# Fitting a helical minibinder to a putative pyridoxamine 5'-phosphate oxidase domain

How can a few helices hold a surface where exposed hydrophobic side chains lie among charges and loop backbone? The former favor burial, while the latter need partners to replace the water they lose. That was the problem posed by a putative pyridoxamine 5'-phosphate oxidase domain-containing protein from a Deltaproteobacteria bacterium.

The target: MSQLLGKELTPVLLERLGGSQVESHEGKIIPIFTIDEAGWAHPALLSYYEVVAKSPSTLAMALWKNSSTANNLRKAGKVTLMVSDHGVNYYLKGSVRELEHEMTGASPVSRFQITLDQVIEDQEPNAEITTGLTYRRVTKRDPNDFSVKVFRLLHAGS

The starting binder, 86 residues long: EEDEEEEELQRKARELEAQLDEYAAEIKAYDAQLAELRKKLAESGGNSPEIKRKIAEIEAKKNKVEAKHDKVAKEFLKFYPSYASQ

Predicted structure:
């Protein structure tokens, strides 16, 4: 059953997306959905390294600057994020603004700000979600890894 | 065996990232030159064929480097699944 909670992240979402323990979410996917020119939902599969809560009502997000996803955001200005995991299922709908077309220190990446419009929790009392989507990297993340650098830029910046 | 393969993939990704950094530095240098030339053009009242020709020359060089940057970025981001899906 889905339930609109308002325009602010819950304590659970703040802990998950706040960036203090991003490594504990290694291998977890945050699906996002943008609106393409034909009006279809366009999915993209992000990680916790590309989505950071900046306040209870705002997120920072990193995308490849020349991706279809980034272009959809520039045109339609709307995104839906799905945060799912064991016992957790949220839909985050927001309005998007591009803050940097080319992120300083991560030149192929654009930085976006998401202002939350709707925070929806979708849970069934008799059926618990066991996991969300996951992935496995071939290469390890070290302190100089590009995705770690992008995360640090998102977390420290605006 | 797997450690060797992982190290080779990381080395390749770092090589591509270094190329991106070099191209980005070139683009930044061209942007600085363009900013100075556009300032000089404004100071001349916008009517200097020589300054306009130089601006066009630098813009053309910048565009070529941007194309190289984009091509390398596509290869580089294949190492990062979250960007490859976009």
């Amino acid at each position: 059953m889905s339930q609109l909670l308002g325009k602010e992240l819950t304590p659970v979402l703040l802990e998950r997306l706040g960036g203090s323990q991003v490594e504990s979410h290694e291998g977890k996917i945050i699906p996002i959905f943008t609106i393409d020119e034909a009006g279809w939902a366009h999915p993209a599969l992000l990680s916790y390294y590309e989505v950071v809560a900046k306040s209870p009502s705002t997120l920072a997000m990193a995308l490849w600057k020349n991706s279809s996803t980034a272009n959809n955001l520039r045109k339609a200005g709307k995104v839906t994020l799905m945060v799912s995991d064991h016992g957790v299922n949220y839909y985050l709908k927001g309005s998007v603004r591009e803050l940097e077309h080319e992120m300083t220190g991560a030149s192929p990446v654009s930085r976006f700000q998401i202002t939350l419009d709707q925070v929806i929790e979708d849970q069934e009392p008799n059926a618990e979600i066991t996991t969300g989507l996951t992935y496995r990297r071939v290469t390890k993340r070290d302190p100089n890894d590009f995705s770690v650098k992008v995360f640090r830029l998102l977390h420290a910046g605006s | 065996e797997e450690d060797e393969e992982e190290e080779e993939l990381q080395r390749k990704a770092r090589e591509l990232e270094a190329q991106l950094d070099e191209y980005a530095a070139e683009i930044k240098a061209y942007d600085a030159q363009l900013a100075e030339l556009r300032k000089k053009l404004a100071e001349s009242g916008g009517n200097s064929p020589e300054i306009k020709r130089k601006i066009a020359e630098i813009e053309a060089k910048k565009n070529k480097v941007e194309a190289k940057h984009d091509k390398v970025a596509k290869e580089f981001l294949k190492f990062y699944p979250s960007y490859a899906s976009q």

Every structure and outcome here came from comparing predicted complexes, and nothing was measured. Each variant was made from the best binder so far, the template, and judged against it.

## 1. E6K

Binder E6, in the first helix, lay against target T139 and K140 and hydrogen-bonded to the K140 backbone. With lysine there, predicted binding was unchanged. K6 only grazed target V138, suggesting that the glutamate's contacts were dispensable. The template stayed.

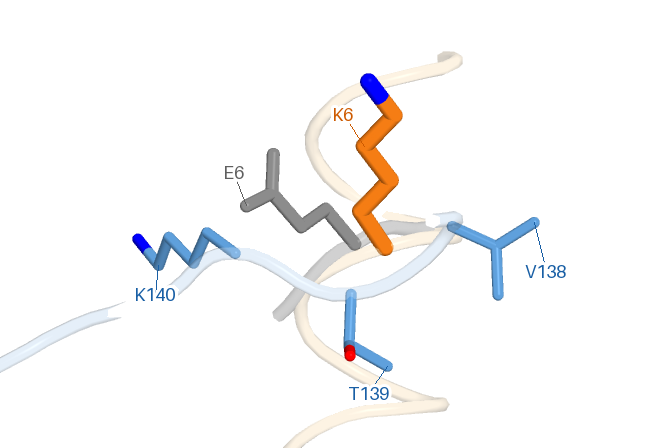
E6K beside target V138, T139 and K140, with the old side chain gray, the new one orange and target residues blue. Dashes in these pictures mark polar contacts in a single prediction; the text follows the consensus of the predictions, so the two can differ.

## 2. E17S

Further along that helix, E17 touched target F146 and formed a salt bridge with target K149. Computed binding went down with serine, which was not kept. Short and uncharged, it held no steady contact, so the lost charge pair probably mattered.

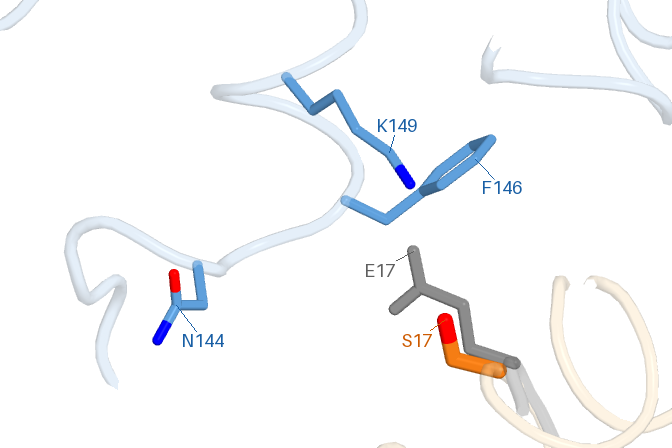
E17S with target N144, F146 and K149.

## 3. K39A+H69Q+S82G

Binder K39 had no steady contact, H69 hydrogen-bonded to target S107 and touched P108, and S82 met target L46 and hydrogen-bonded to E50. The variant was inferior by the score and was dropped. Q69 bonded to target K65 and S107, while G82 only brushed its neighbors. Losing either the histidine ring or the serine hydroxyl could have been responsible.

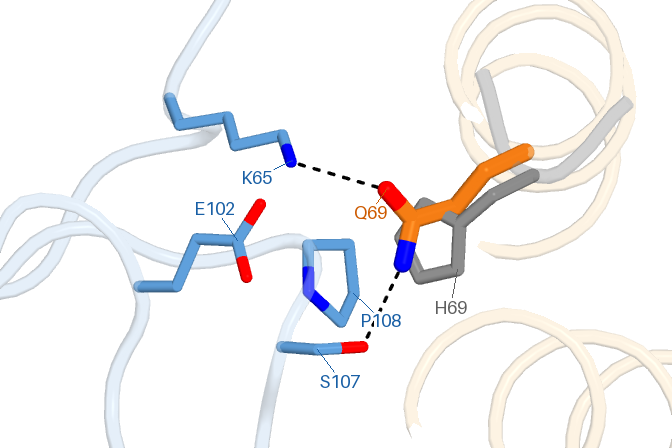
H69Q among target K65, E102, S107 and P108.

## 4. I27M

I27, in the first helix, had no steady hold on the target. Methionine came out ahead in the prediction and entered the template. It hardly reached target E102, but binder D70 gained a salt bridge with target K65, and binder A73 settled against target W64 and P108. The benefit may have been indirect, through a reseating of the second helix.

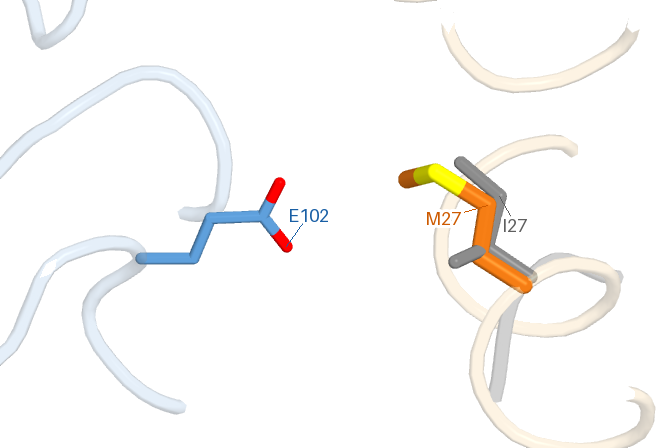
I27M near target E102.

## 5. E6N+E17K+Y80K

Binder E6 and E17 engaged target K140 and K149, respectively, and Y80, in the loop after the second helix, rested on target R137, F146 and S147. Predicted binding was far weaker, and the template stood. No reliable placement emerged. The new lysines may have been repelled by target K149 and R137, though neither was tested alone.

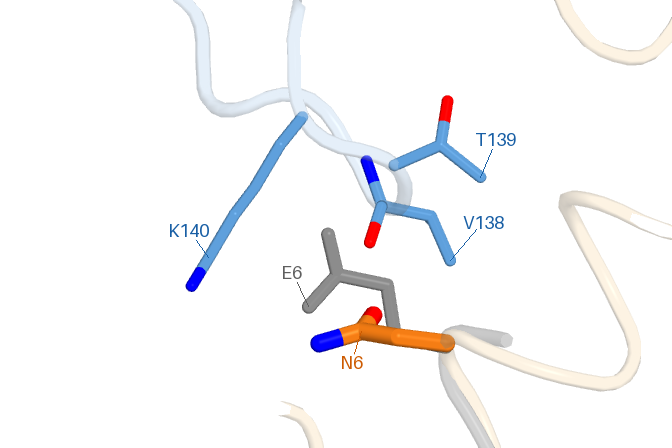
E6N laid onto the template's pose, with target V138, T139 and K140.

## 6. E17K+Y80D+Y83F

Besides E17 and Y80, this variant changed Y83, which nestled among target E50, L63, W64, V109 and F146. It fell far behind in the prediction and was discarded. The model could not place it with confidence. A reversed charge, a lost ring and a missing hydroxyl were all plausible causes.

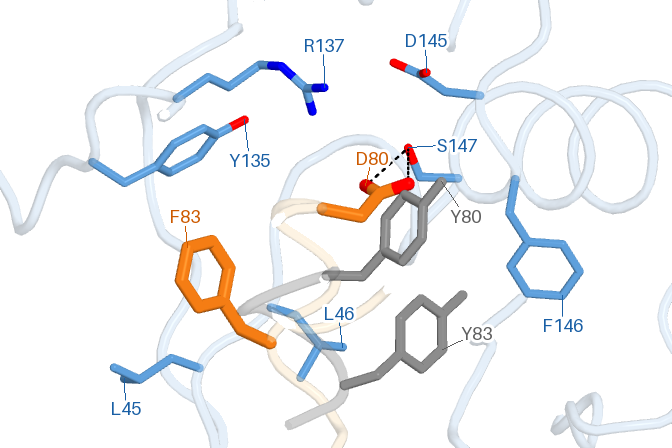
Y83F and Y80D with target residues including L46, R137, F146 and S147.

## 7. E2Y+Q10F+K62Y

Binder Q10 touched target T139, while E2 and K62 had no steady partners. The variant was superior by the score and became the template. Y2 lay on target K140 and P143 and hydrogen-bonded to the R141 backbone, F10 covered target R141 and D142, and Y62 just skimmed target E102. Binder R14 also gained a salt bridge to target D142 and a hydrogen bond to the N144 backbone. Broad rings plausibly suited this exposed loop, but no single mutation could be credited.

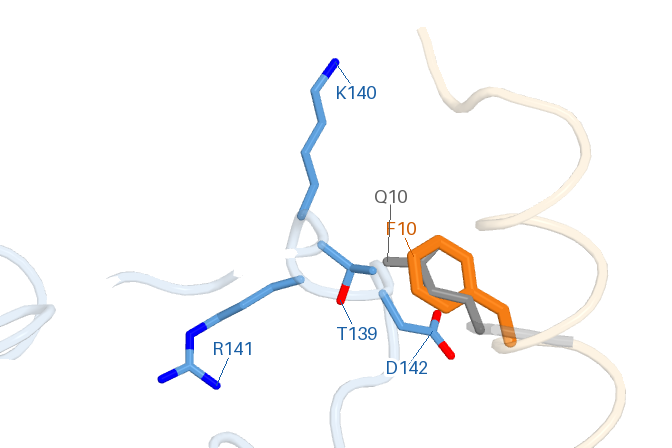
Q10F against target T139, K140, R141 and D142.

## 8. L20W+F76M+Y80P

Binder L20 leaned on target P108, F76 on target F146, and Y80 now on target D145 and F146. Computed binding dropped sharply, so the template remained. The complex had no trustworthy geometry. Tryptophan may have crowded the proline, or removing the rings around F146 may have undone the packing.

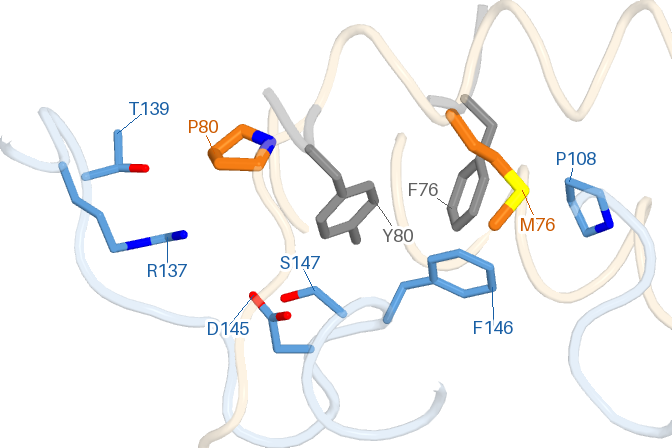
Y80P and F76M laid onto the template's pose, with target residues including P108, D145 and F146.

## 9. K40E

K40, in the first helix, made no lasting contact. Reversing its charge left predicted binding unchanged, and the template too. The glutamate found no partner either, presumably being too remote.

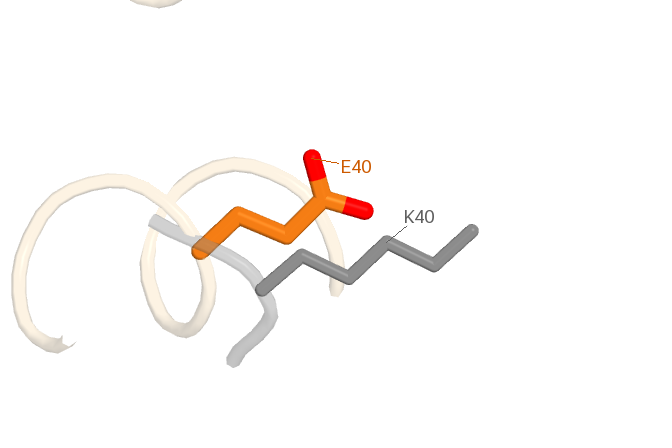
K40E, with no target residue close enough to draw.

## 10. E6K+L9E+A24I

Binder E6 bonded to the backbone of target K140, while L9 and A24 grazed target T139 and S107, respectively. Predicted binding was greatly reduced, and the variant was set aside. K6 moved onto target V138 and T139, E9 made no steady contact, and I24 pressed on target S107. Binder Y2 lost its hold on target R141 and P143, suggesting that the first helix had shifted. E6K alone had been neutral, although on an earlier template.

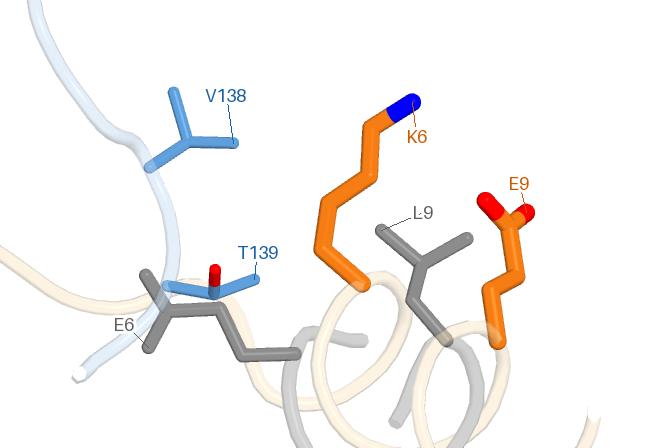
E6K and L9E with target V138 and T139, the old binder laid onto the new pose.

## 11. D31Y

D31 sat in the first helix, clear of the target. Tyrosine came out level in the prediction and was not adopted. It too lacked contacts, so the ring apparently had nothing to cover.

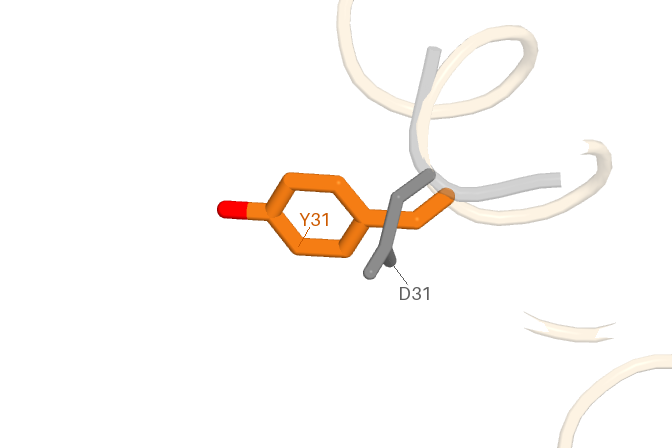
D31Y, with no target residue within drawing range.

## 12. H69Q

H69, in the second helix, both touched and hydrogen-bonded to target S107. With glutamine as the sole change, predicted binding was weaker, and histidine stayed. Q69 bonded to target K65 and S107, but the ring's packing vanished, as did binder D70's salt bridge to K65. An added hydrogen bond seemingly could not repay those losses, which may also help explain variant 3.

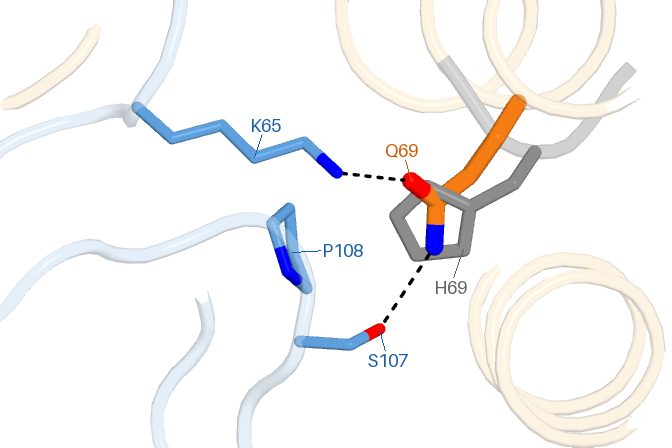
H69Q with target K65, S107 and P108.

## 13. K28R

Binder K28 had no steady partner. Arginine made no appreciable difference to computed binding and was not retained. It kept the charge and likewise stayed off the target.

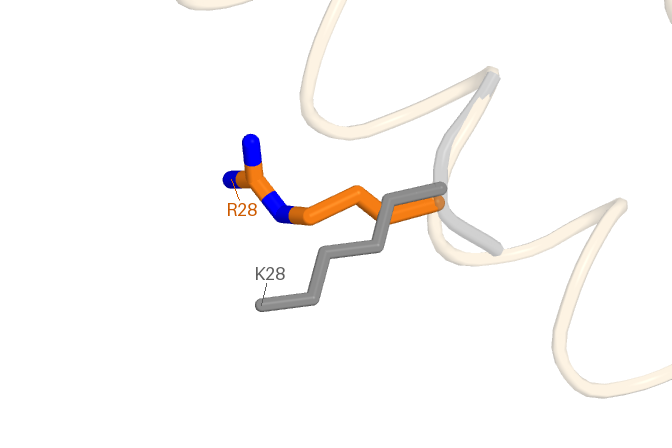
K28R, with no target residue near enough to show.

## 14. E6D

Binder E6 still bonded to the backbone of target K140. Shortening it gave a tie by the score, leaving the template in place. D6 instead lay against K140 and formed a salt bridge with it, apparently an even trade.

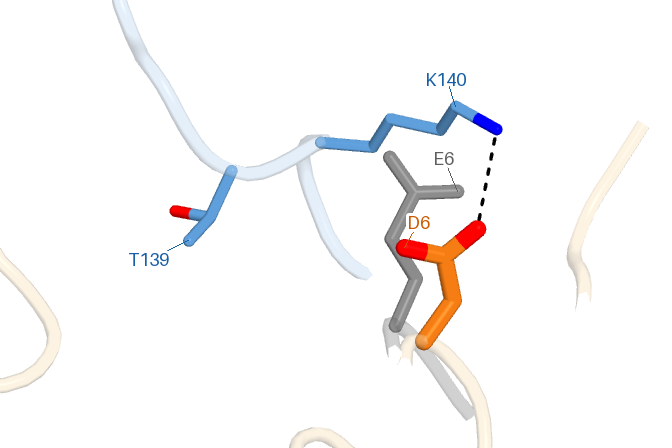
E6D beside target T139 and K140.

## 15. L20A

L20, in the first helix, rested on target P108. Alanine came out behind in the prediction, so leucine remained. A20 merely brushed target S107, and binder A73 lost contact with target W64. A methyl group was probably too small to cover the proline ring.

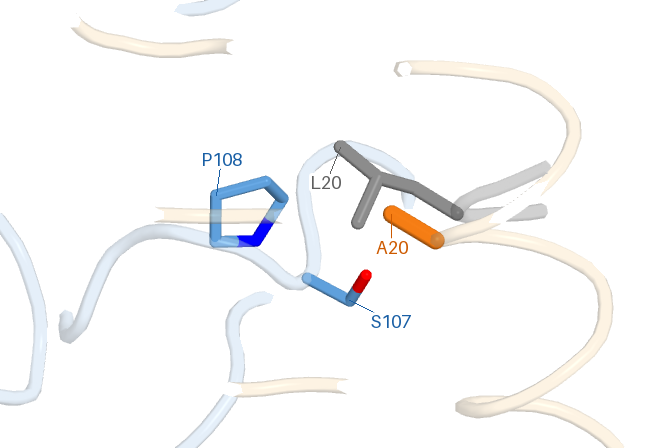
L20A with target S107 and P108.

## 16. Y80L

Binder Y80 lay on target D145 and F146. Predicted binding was reduced with leucine, which was not carried forward. L80 touched target W64 and F146, but binder A73 slipped off W64 and binder L77 off target P108. Hydrophobicity alone seemed insufficient, and tyrosine's flat ring may have fitted better.

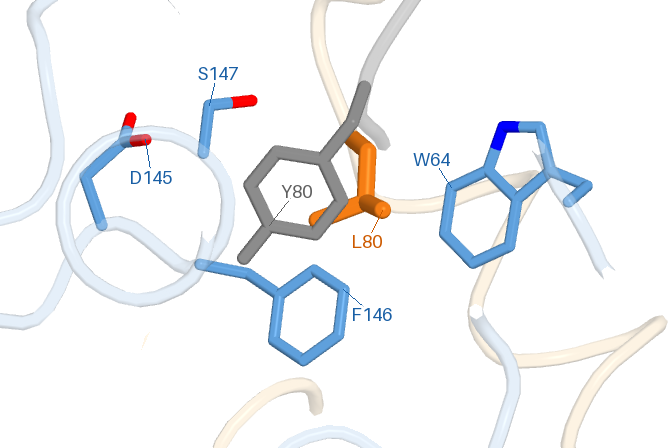
Y80L among target W64, D145, F146 and S147.

## 17. R14A

Binder R14 formed a salt bridge with target D142 and a hydrogen bond to the N144 backbone. Computed binding held steady with alanine, and the template was unaltered. A14 had no steady contacts, so those exposed interactions probably gave little advantage over contact with water.

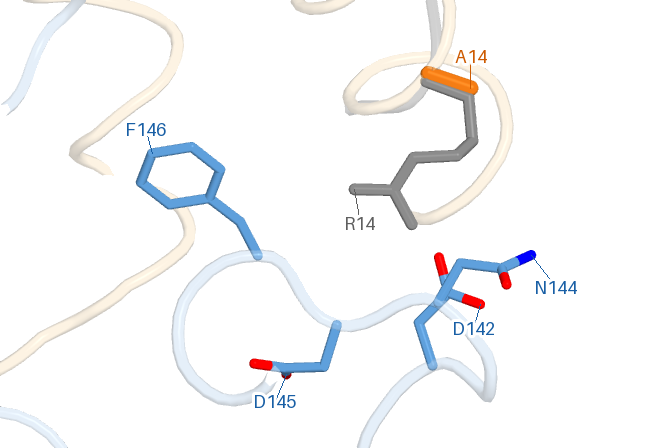
R14A with target D142, N144, D145 and F146.

## 18. Y2L+E17K+Y83F

Binder Y2 covered target K140 and P143, E17 paired with target K149, and Y83 sat among target E50, L63, W64 and V109. The variant was far inferior by the score and was not kept. It had no dependable pose, like both earlier variants containing E17K. Repulsion from K149 was thus a likely contributor, though E17K never appeared alone.

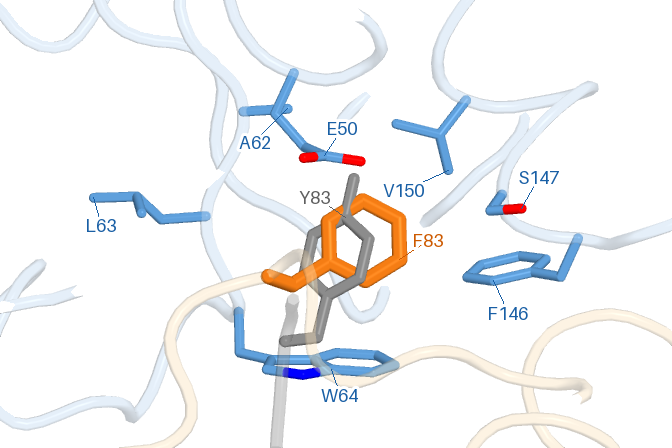
Y83F with target residues including E50, L63, W64 and F146.

## What the target asked of a binder

The best design was variant 7, carrying E2Y+Q10F+I27M+K62Y. Its predicted binding was stronger than the start's, and its interface was modelled with confidence.

Its sequence: EYDEEEEELFRKARELEAQLDEYAAEMKAYDAQLAELRKKLAESGGNSPEIKRKIAEIEAKYNKVEAKHDKVAKEFLKFYPSYASQ

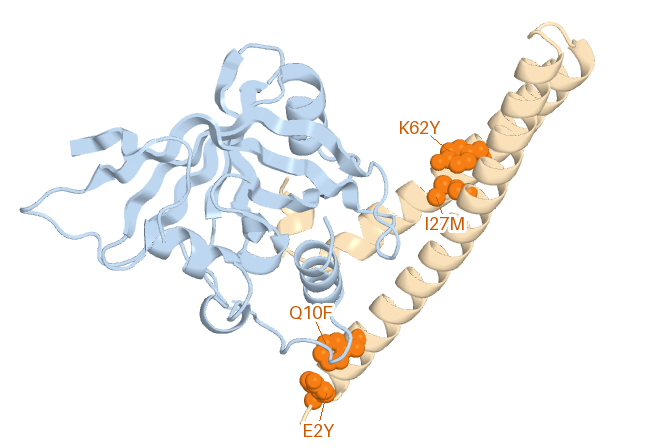
The final complex, target pale blue and binder pale orange, with side chains that differ from the start as orange spheres.

The predictions favored a binder with glutamate at 17 facing target K149, leucine at 20 over target P108, histidine at 69 against target S107, and tyrosine at 80 beside target F146. A single replacement at each lowered computed binding. They also favored methionine at 27 and, as a group, aromatics at 2, 10 and 62, with the first two covering the target's K140–P143 loop.

Binder A73, F76, L77 and Y83 packed around target W64, P108 and F146, and binder Q86 hydrogen-bonded to target H42, W64 and T69, but none was tested alone. Binder positions 6, 14, 28, 31 and 40 tolerated the single mutations tried. The predictions argued against trimming the side chains at 17 and 20, giving up the rings at 69 and 80, and, less directly, setting a positive charge opposite target K149.